# Designing a minibinder against RimM

The target is ribosome maturation factor RimM from Helicobacter.

Target sequence: MRYNIPKNWVSVAKIGRSVGLKGELLLHLMSDFPESIQKNEVYYTQKGEELQVETYNIKRALVKFVGVDTQNDAKKLTNCILYSTQNKTKETCKLEEGEFFWFELIGARVIEESKVLGVVEDIERMGSSDFLKVGTSKELQALKMPKFFMIPFLERFIIEVLEKEGLKEIHTRFCKDILENS

Starting binder sequence: VSAAERGRRRRRERRELPYLGRIKLTPSVPKSEYDALMKILRRMIAKYRSGEIKDPDERDLMLGVILAIIEELRQIADPEQLKIVDELEALLN

Modelled complex:
């Protein structure tokens, strides 16, 4: 039973069925980063359990946790979600120049010309572009603007992504026009 | 599959589990995508203008995608291609 998933947690995988007799489990990555799962690292389940990775075979999609040594032990973990933290992810998962984690963008205030347009609610992978799904501000909705709009994640529209004191901002251009014609 | 249907399908999938994704802010779009973007643009404009999609959320998704594609095409198009983009954009009325 999961009621209080900390906001700084990030799901990285779902534990599948047990394989073999020695505690191995299929692991279904929910991450763009294979390095999200590393030997000796500790992860958490939605039940609050701590699990330390003993081995991880990427090619076979098999994980073994320390202390999970039998088929019966392994089966208790099937369907659990493995979580890491945002801070751990930043330390272990490498981003290329111009890349961001989705969690760095979701919840960000979208600001254009000193006006808040809305808040990033989701990321969409559509066609040849990635989009921010932005929930329009209540102020603008009161002016009969759409409830949400899509921003292509391109330097054409994105000036900069900032984080100051835990507050996330995305400064944009031309996106008021996108919103008004959405 | 309509833009609205795709949006609904993705939202349903994501409501069950968050995902540790990465997204790249791309400085420019290579010219190799001109033909693909033009094809998508033409189809989306036609559908948008037909009145077939009546759901405001679906129409908002279509317009945003159409505008994004137009802007990408303008950045990468040669002079003759820009004339075509201008003509297609004029159809959004």

All structures and binding effects here are computed rather than measured, and may be mistaken.

## Position 37, the first helix and its adjoining loop

The first step, L37Y, leaves predicted affinity about where it was. Binder Leu37, in a loop, has no steady target contact, whereas the tyrosine hydrogen-bonds to target Ser129. The new bond brings no evident advantage, and the starting design remains the running best.

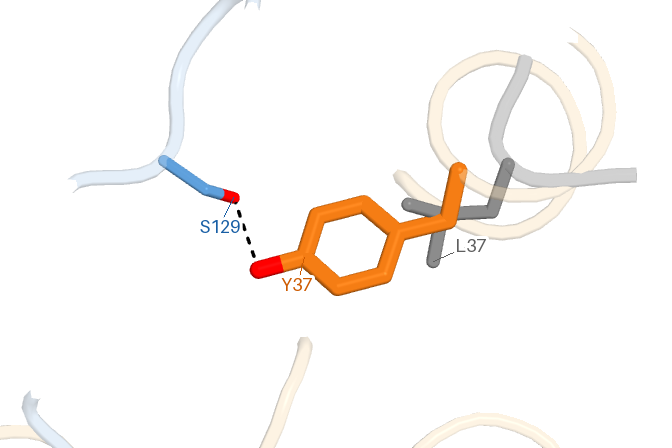
L37Y is shown with the old binder laid onto the new pose, the old side chain in gray, the new in orange and target Ser129 in blue. These views use one predicted model apiece and draw its polar contacts as dashes; a bond that most other predictions lack is treated as absent in the text.

R14M, in the binder's first helix, also ranks about level and is set aside. Arg14 packs against target Trp102, forms a salt bridge with Asp122 and hydrogen-bonds to the Ile123 backbone. Methionine exchanges these for packing on target Met30, so the salt bridge appears dispensable.

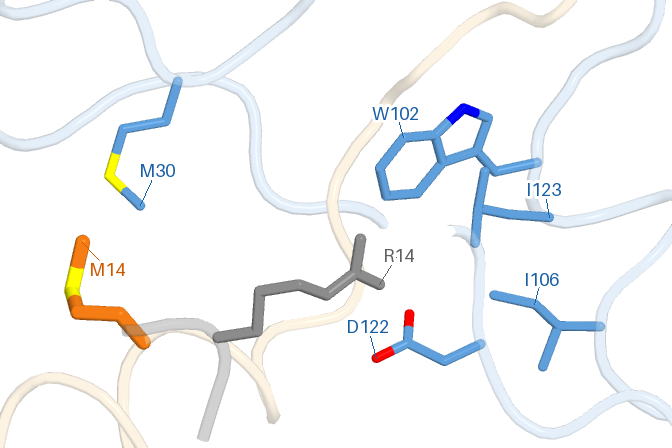
R14M is shown with target Met30, Trp102, Asp122 and Ile123.

With G21I, predicted affinity falls, and glycine stays. The loop backbone at binder Gly21 hydrogen-bonds to the backbone of target Trp102, while the variant has no reliable modelled placement. A branched side chain may crowd this close approach or disfavor the backbone shape it requires.

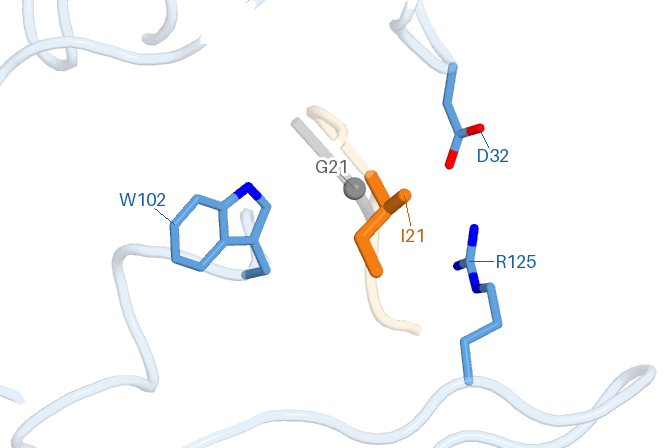
G21I is shown with target Asp32, Trp102 and Arg125.

Next door, L20R makes little difference to the ranking and is not kept. Binder Leu20 rests against target Ser31, Phe33, Thr89 and Phe103. Arginine retains most of that packing, reaches Val10 and Val12, and hydrogen-bonds to Ser84 and Thr89. Its long carbon chain can plausibly stand in for leucine while its charged tip finds polar partners.

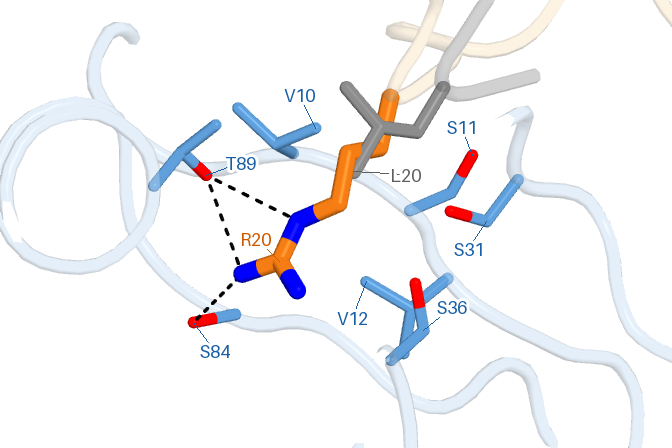
L20R is shown with target Val10, Ser11, Val12, Ser31, Ser84 and Thr89.

I23L, in the same loop, is predicted to improve binding and becomes the running best. Both residues hydrogen-bond through their backbone to target Phe100 and pack on Trp102, Asp130 and Phe153. Leucine gives up packing on Phe100 but reaches Leu105 and Ile123. Moving the branch one carbon outward seems to suit this largely hydrophobic pocket.

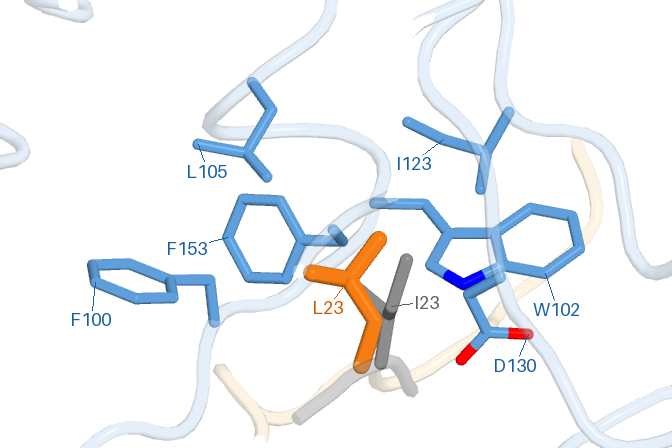
I23L is shown with target Phe100, Trp102, Leu105, Ile123, Asp130 and Phe153.

Back in the first helix, L17F produces no clear change in predicted affinity, so leucine is retained. Binder Leu17 touches target Met30. Phenylalanine does too, adding packing on Ile81 and a backbone hydrogen bond to Arg2. The site apparently accommodates a ring without rewarding it.

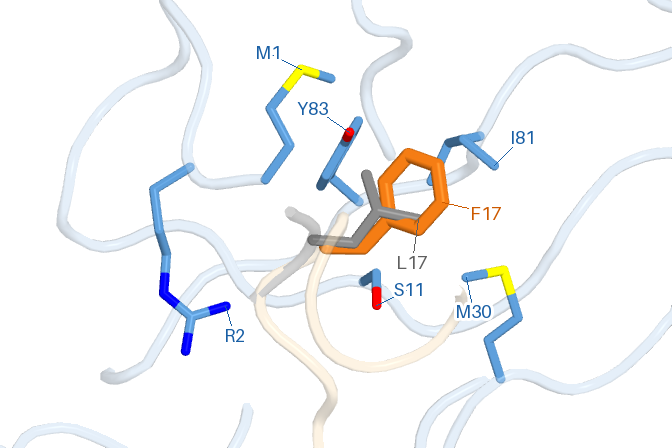
L17F is shown with target Arg2, Met30 and Ile81.

## Around target Asp177, Arg156, Glu124 and Asn181

The replacement I40Y ranks lower and is discarded. Binder Ile40, in a loop, packs against Asp177 in a target helix, but tyrosine lies against Met126 in a strand. Elsewhere, binder Thr26 and Ser28 lose contacts along target Leu154 to Arg156. The larger ring may shift the binder and loosen its hold on that loop.

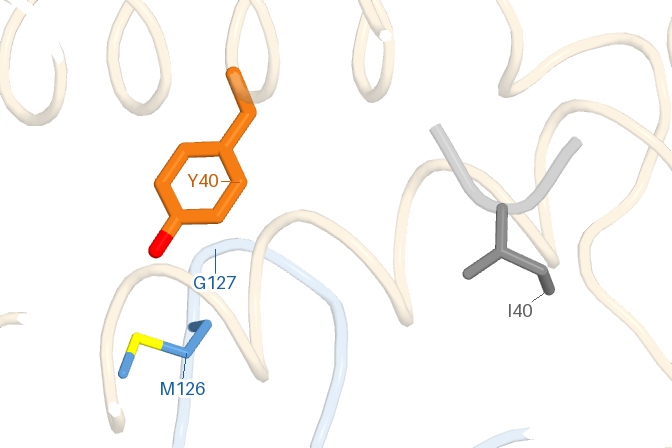
I40Y is shown near target Met126 and Gly127, with the old binder laid onto the new pose.

Predicted affinity rises with E33D, which joins I23L in the running best. Binder Glu33, a loop residue, forms a salt bridge with target Arg156 and packs on Phe174. Aspartate preserves both and also pairs with Arg173, while the backbone of binder Pro30 gains a hydrogen bond to Arg156. The shorter side chain probably places its negative charge better between the arginines.

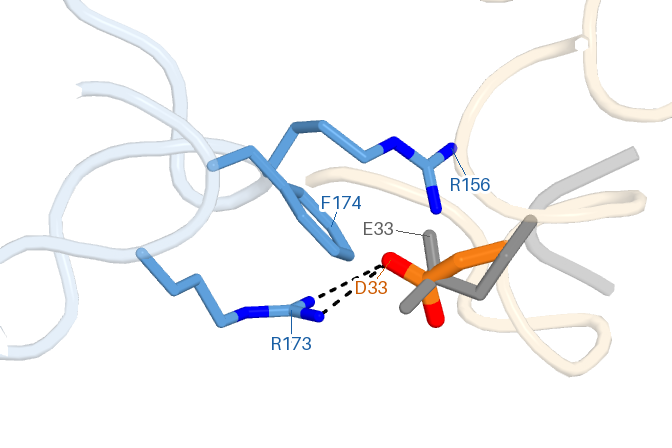
E33D is shown with target Arg156, Arg173 and Phe174.

The ranking holds steady with R11T, and the replacement is dropped. In the first helix, binder Arg11 only grazes target Glu124, and threonine has no lasting contact. There seems to be little here to lose.

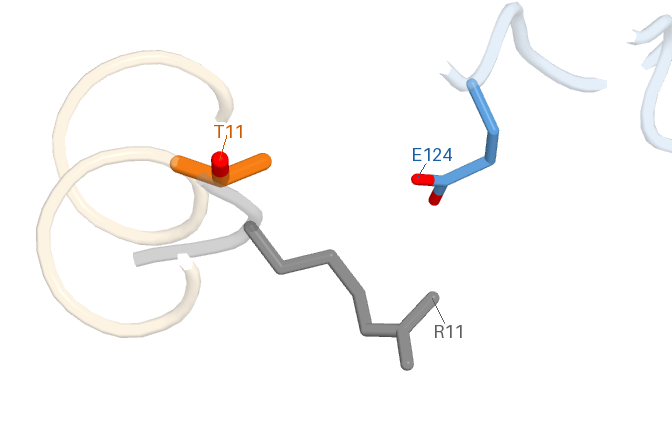
R11T is shown with target Glu124.

D33V is predicted to impair binding severely, so aspartate remains. Valine cannot reproduce the salt bridges from binder Asp33 to target Arg156 and Arg173, and no dependable binding arrangement emerges. Together with the glutamate result, this suggests that the site needs a negative charge and is sensitive to its placement.

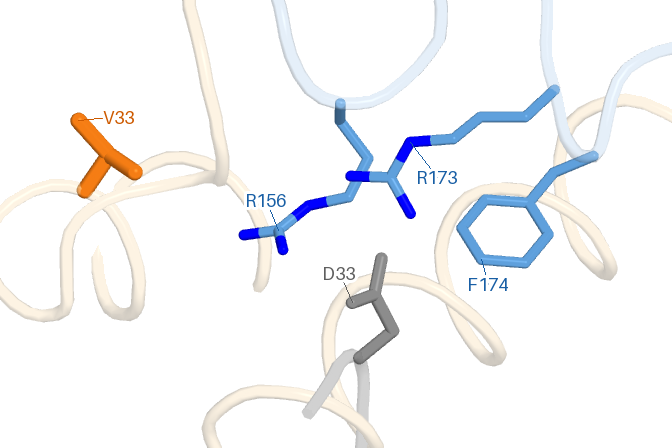
D33V is laid onto the earlier design's pose, beside target Arg156, Arg173 and Phe174.

After R43Q, predicted affinity is essentially unchanged, and the running best stands. Binder Arg43, in a loop, brushes target Asn181, whereas glutamine hydrogen-bonds to it. Such a bond may merely replace bonds that both amides could make with water.

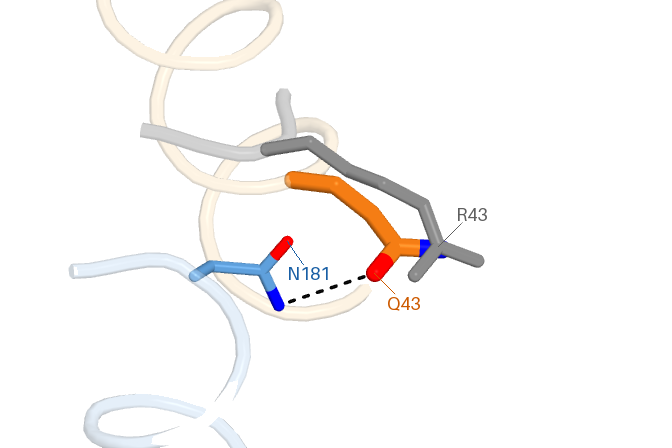
R43Q is shown with target Asn181.

The step A68D ranks far lower and is rejected. Binder Ala68, another loop residue, lightly touches target Ser129 and Phe131, and the aspartate variant cannot be placed with confidence. With target Met150, Pro152 and Phe157 nearby, a likely cause is the cost of putting a larger, charged group in hydrophobic surroundings.

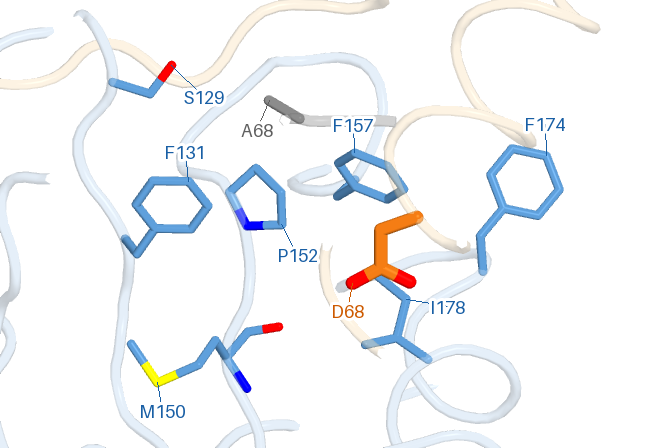
A68D is laid onto the earlier design's pose, among target Ser129, Phe131, Met150, Pro152, Phe157 and Ile178.

S28H sends predicted affinity sharply down and is not adopted. In its loop, binder Ser28 packs on target Glu155 and Arg156, with a backbone hydrogen bond to Glu155 and a side-chain bond to the Arg156 backbone. The histidine variant's position on the target is uncertain. Its ring may be too bulky to fit where the small hydroxyl sits.

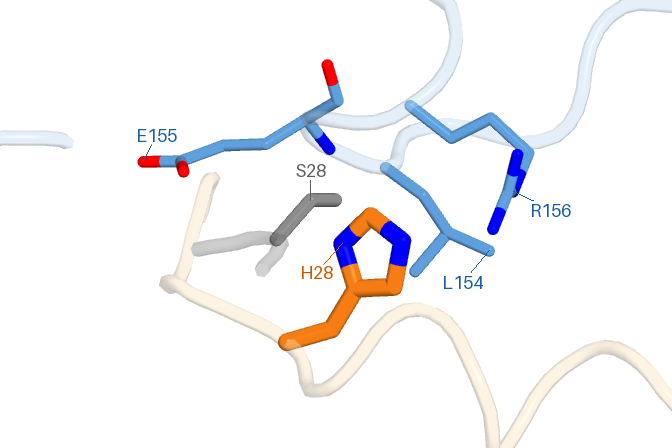
S28H is shown with target Leu154, Glu155 and Arg156.

I76L likewise ranks much lower, and isoleucine is kept. Binder Ile76, in a loop, packs on target Arg156, while the leucine variant yields no trustworthy complex. That contact alone does not explain so large an effect. Isoleucine to leucine is evidently not a reliably mild exchange.

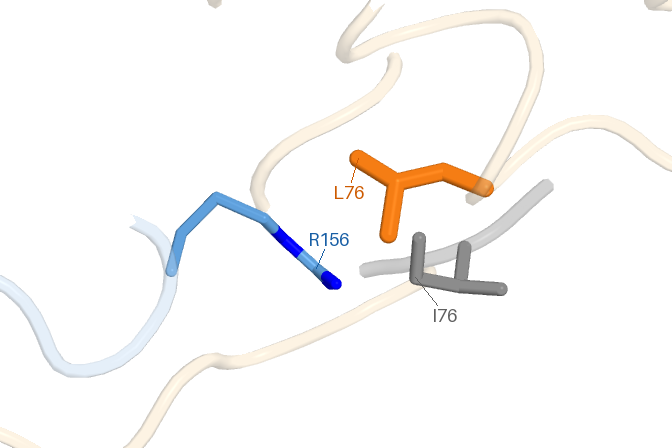
I76L is shown with target Arg156.

## Beside target Ser11, Lys14 and Glu155

The design carrying P18G ranks higher and becomes the running best, retaining I23L and E33D. Just past the first helix, binder Pro18 packs on target Ser11 and hydrogen-bonds to it through the backbone. Glycine only skims Ser11 and Met30. However, the backbone of binder Leu17 now bonds to Ser11, and binder Arg15 gains a salt bridge with target Glu124, though it also nears the like-charged Lys133. Removing proline's rigid ring may let the helix end settle more favorably.

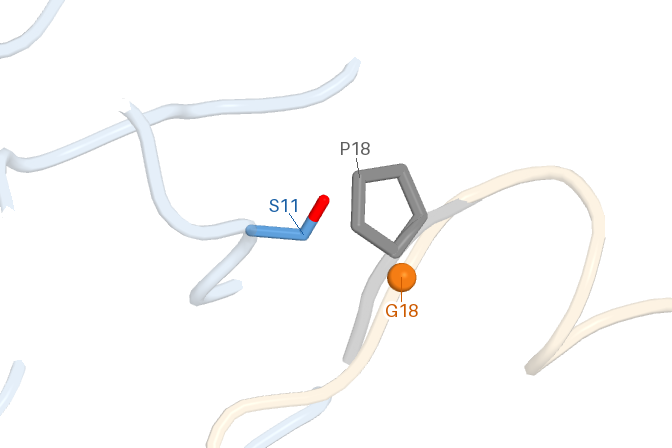
P18G is shown with target Ser11.

E13N neither raises nor lowers predicted affinity appreciably, and is left out. Binder Glu13, in the first helix, forms a salt bridge with target Lys14, whereas asparagine finds no steady partner. As at position 14, the helix's charge pairing seems to contribute little.

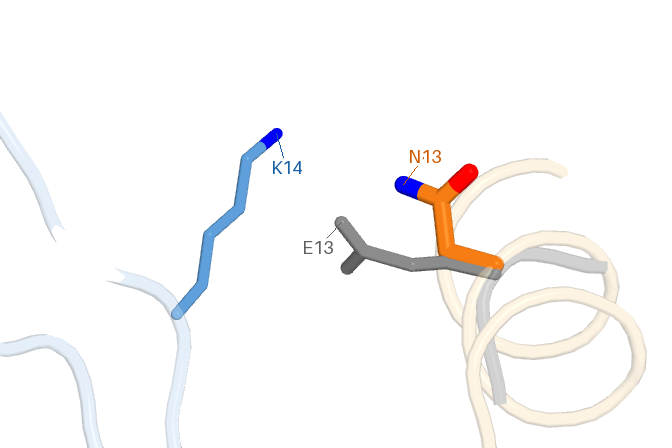
E13N is shown with target Lys14.

With S28R, predicted affinity falls steeply, and serine stays. Arginine keeps the packing and backbone bond to target Glu155 but loses serine's contacts with Arg156. Backbone hydrogen bonds also disappear from binder Pro30 to target Arg156, and from binder Arg22 to target Trp102 and Arg125. Both histidine and arginine fare poorly here, which points to a need for small size, a well-placed hydroxyl, or both.

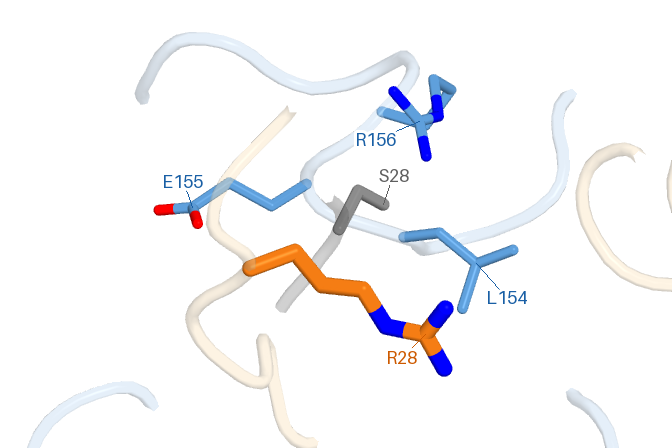
S28R is shown with target Leu154, Glu155 and Arg156.

## The interface as a whole

The best design overall combines I23L, E33D and P18G. It ranks far higher than the start, and its interface is predicted with confidence.

Final binder sequence: VSAAERGRRRRRERRELGYLGRLKLTPSVPKSDYDALMKILRRMIAKYRSGEIKDPDERDLMLGVILAIIEELRQIADPEQLKIVDELEALLN

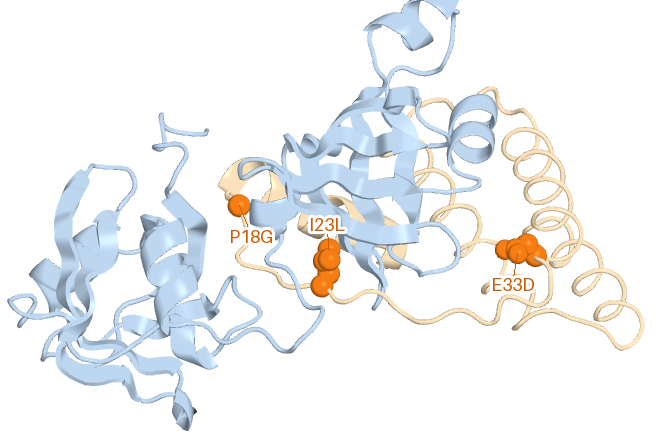
The final complex is shown with the target in pale blue, the binder in pale orange and the side chains that differ from the start as orange spheres.

The predictions favor a binder whose loop from Leu20 to Ser28 lies close along the target, making backbone hydrogen bonds to Asp32, Phe100, Trp102 and Glu155. Within this loop, they favor glycine at 21, leucine in the hydrophobic pocket at 23 and serine at 28, with a flexible glycine just before it at 18. Around target Arg156, they favor aspartate at binder position 33, where it also reaches Arg173, and isoleucine at 76.

The replacements to avoid add bulk at binder positions 21, 28 or 40, remove the charge at 33, introduce an acid in place of Ala68, or alter the branching at 76. Positions 11, 13, 14, 17, 20, 37 and 43 tolerate the replacements tried, but extra contacts there bring no clear predicted gain. This target appears to reward close loop fit and precise charge placement at its arginines more than added contacts elsewhere.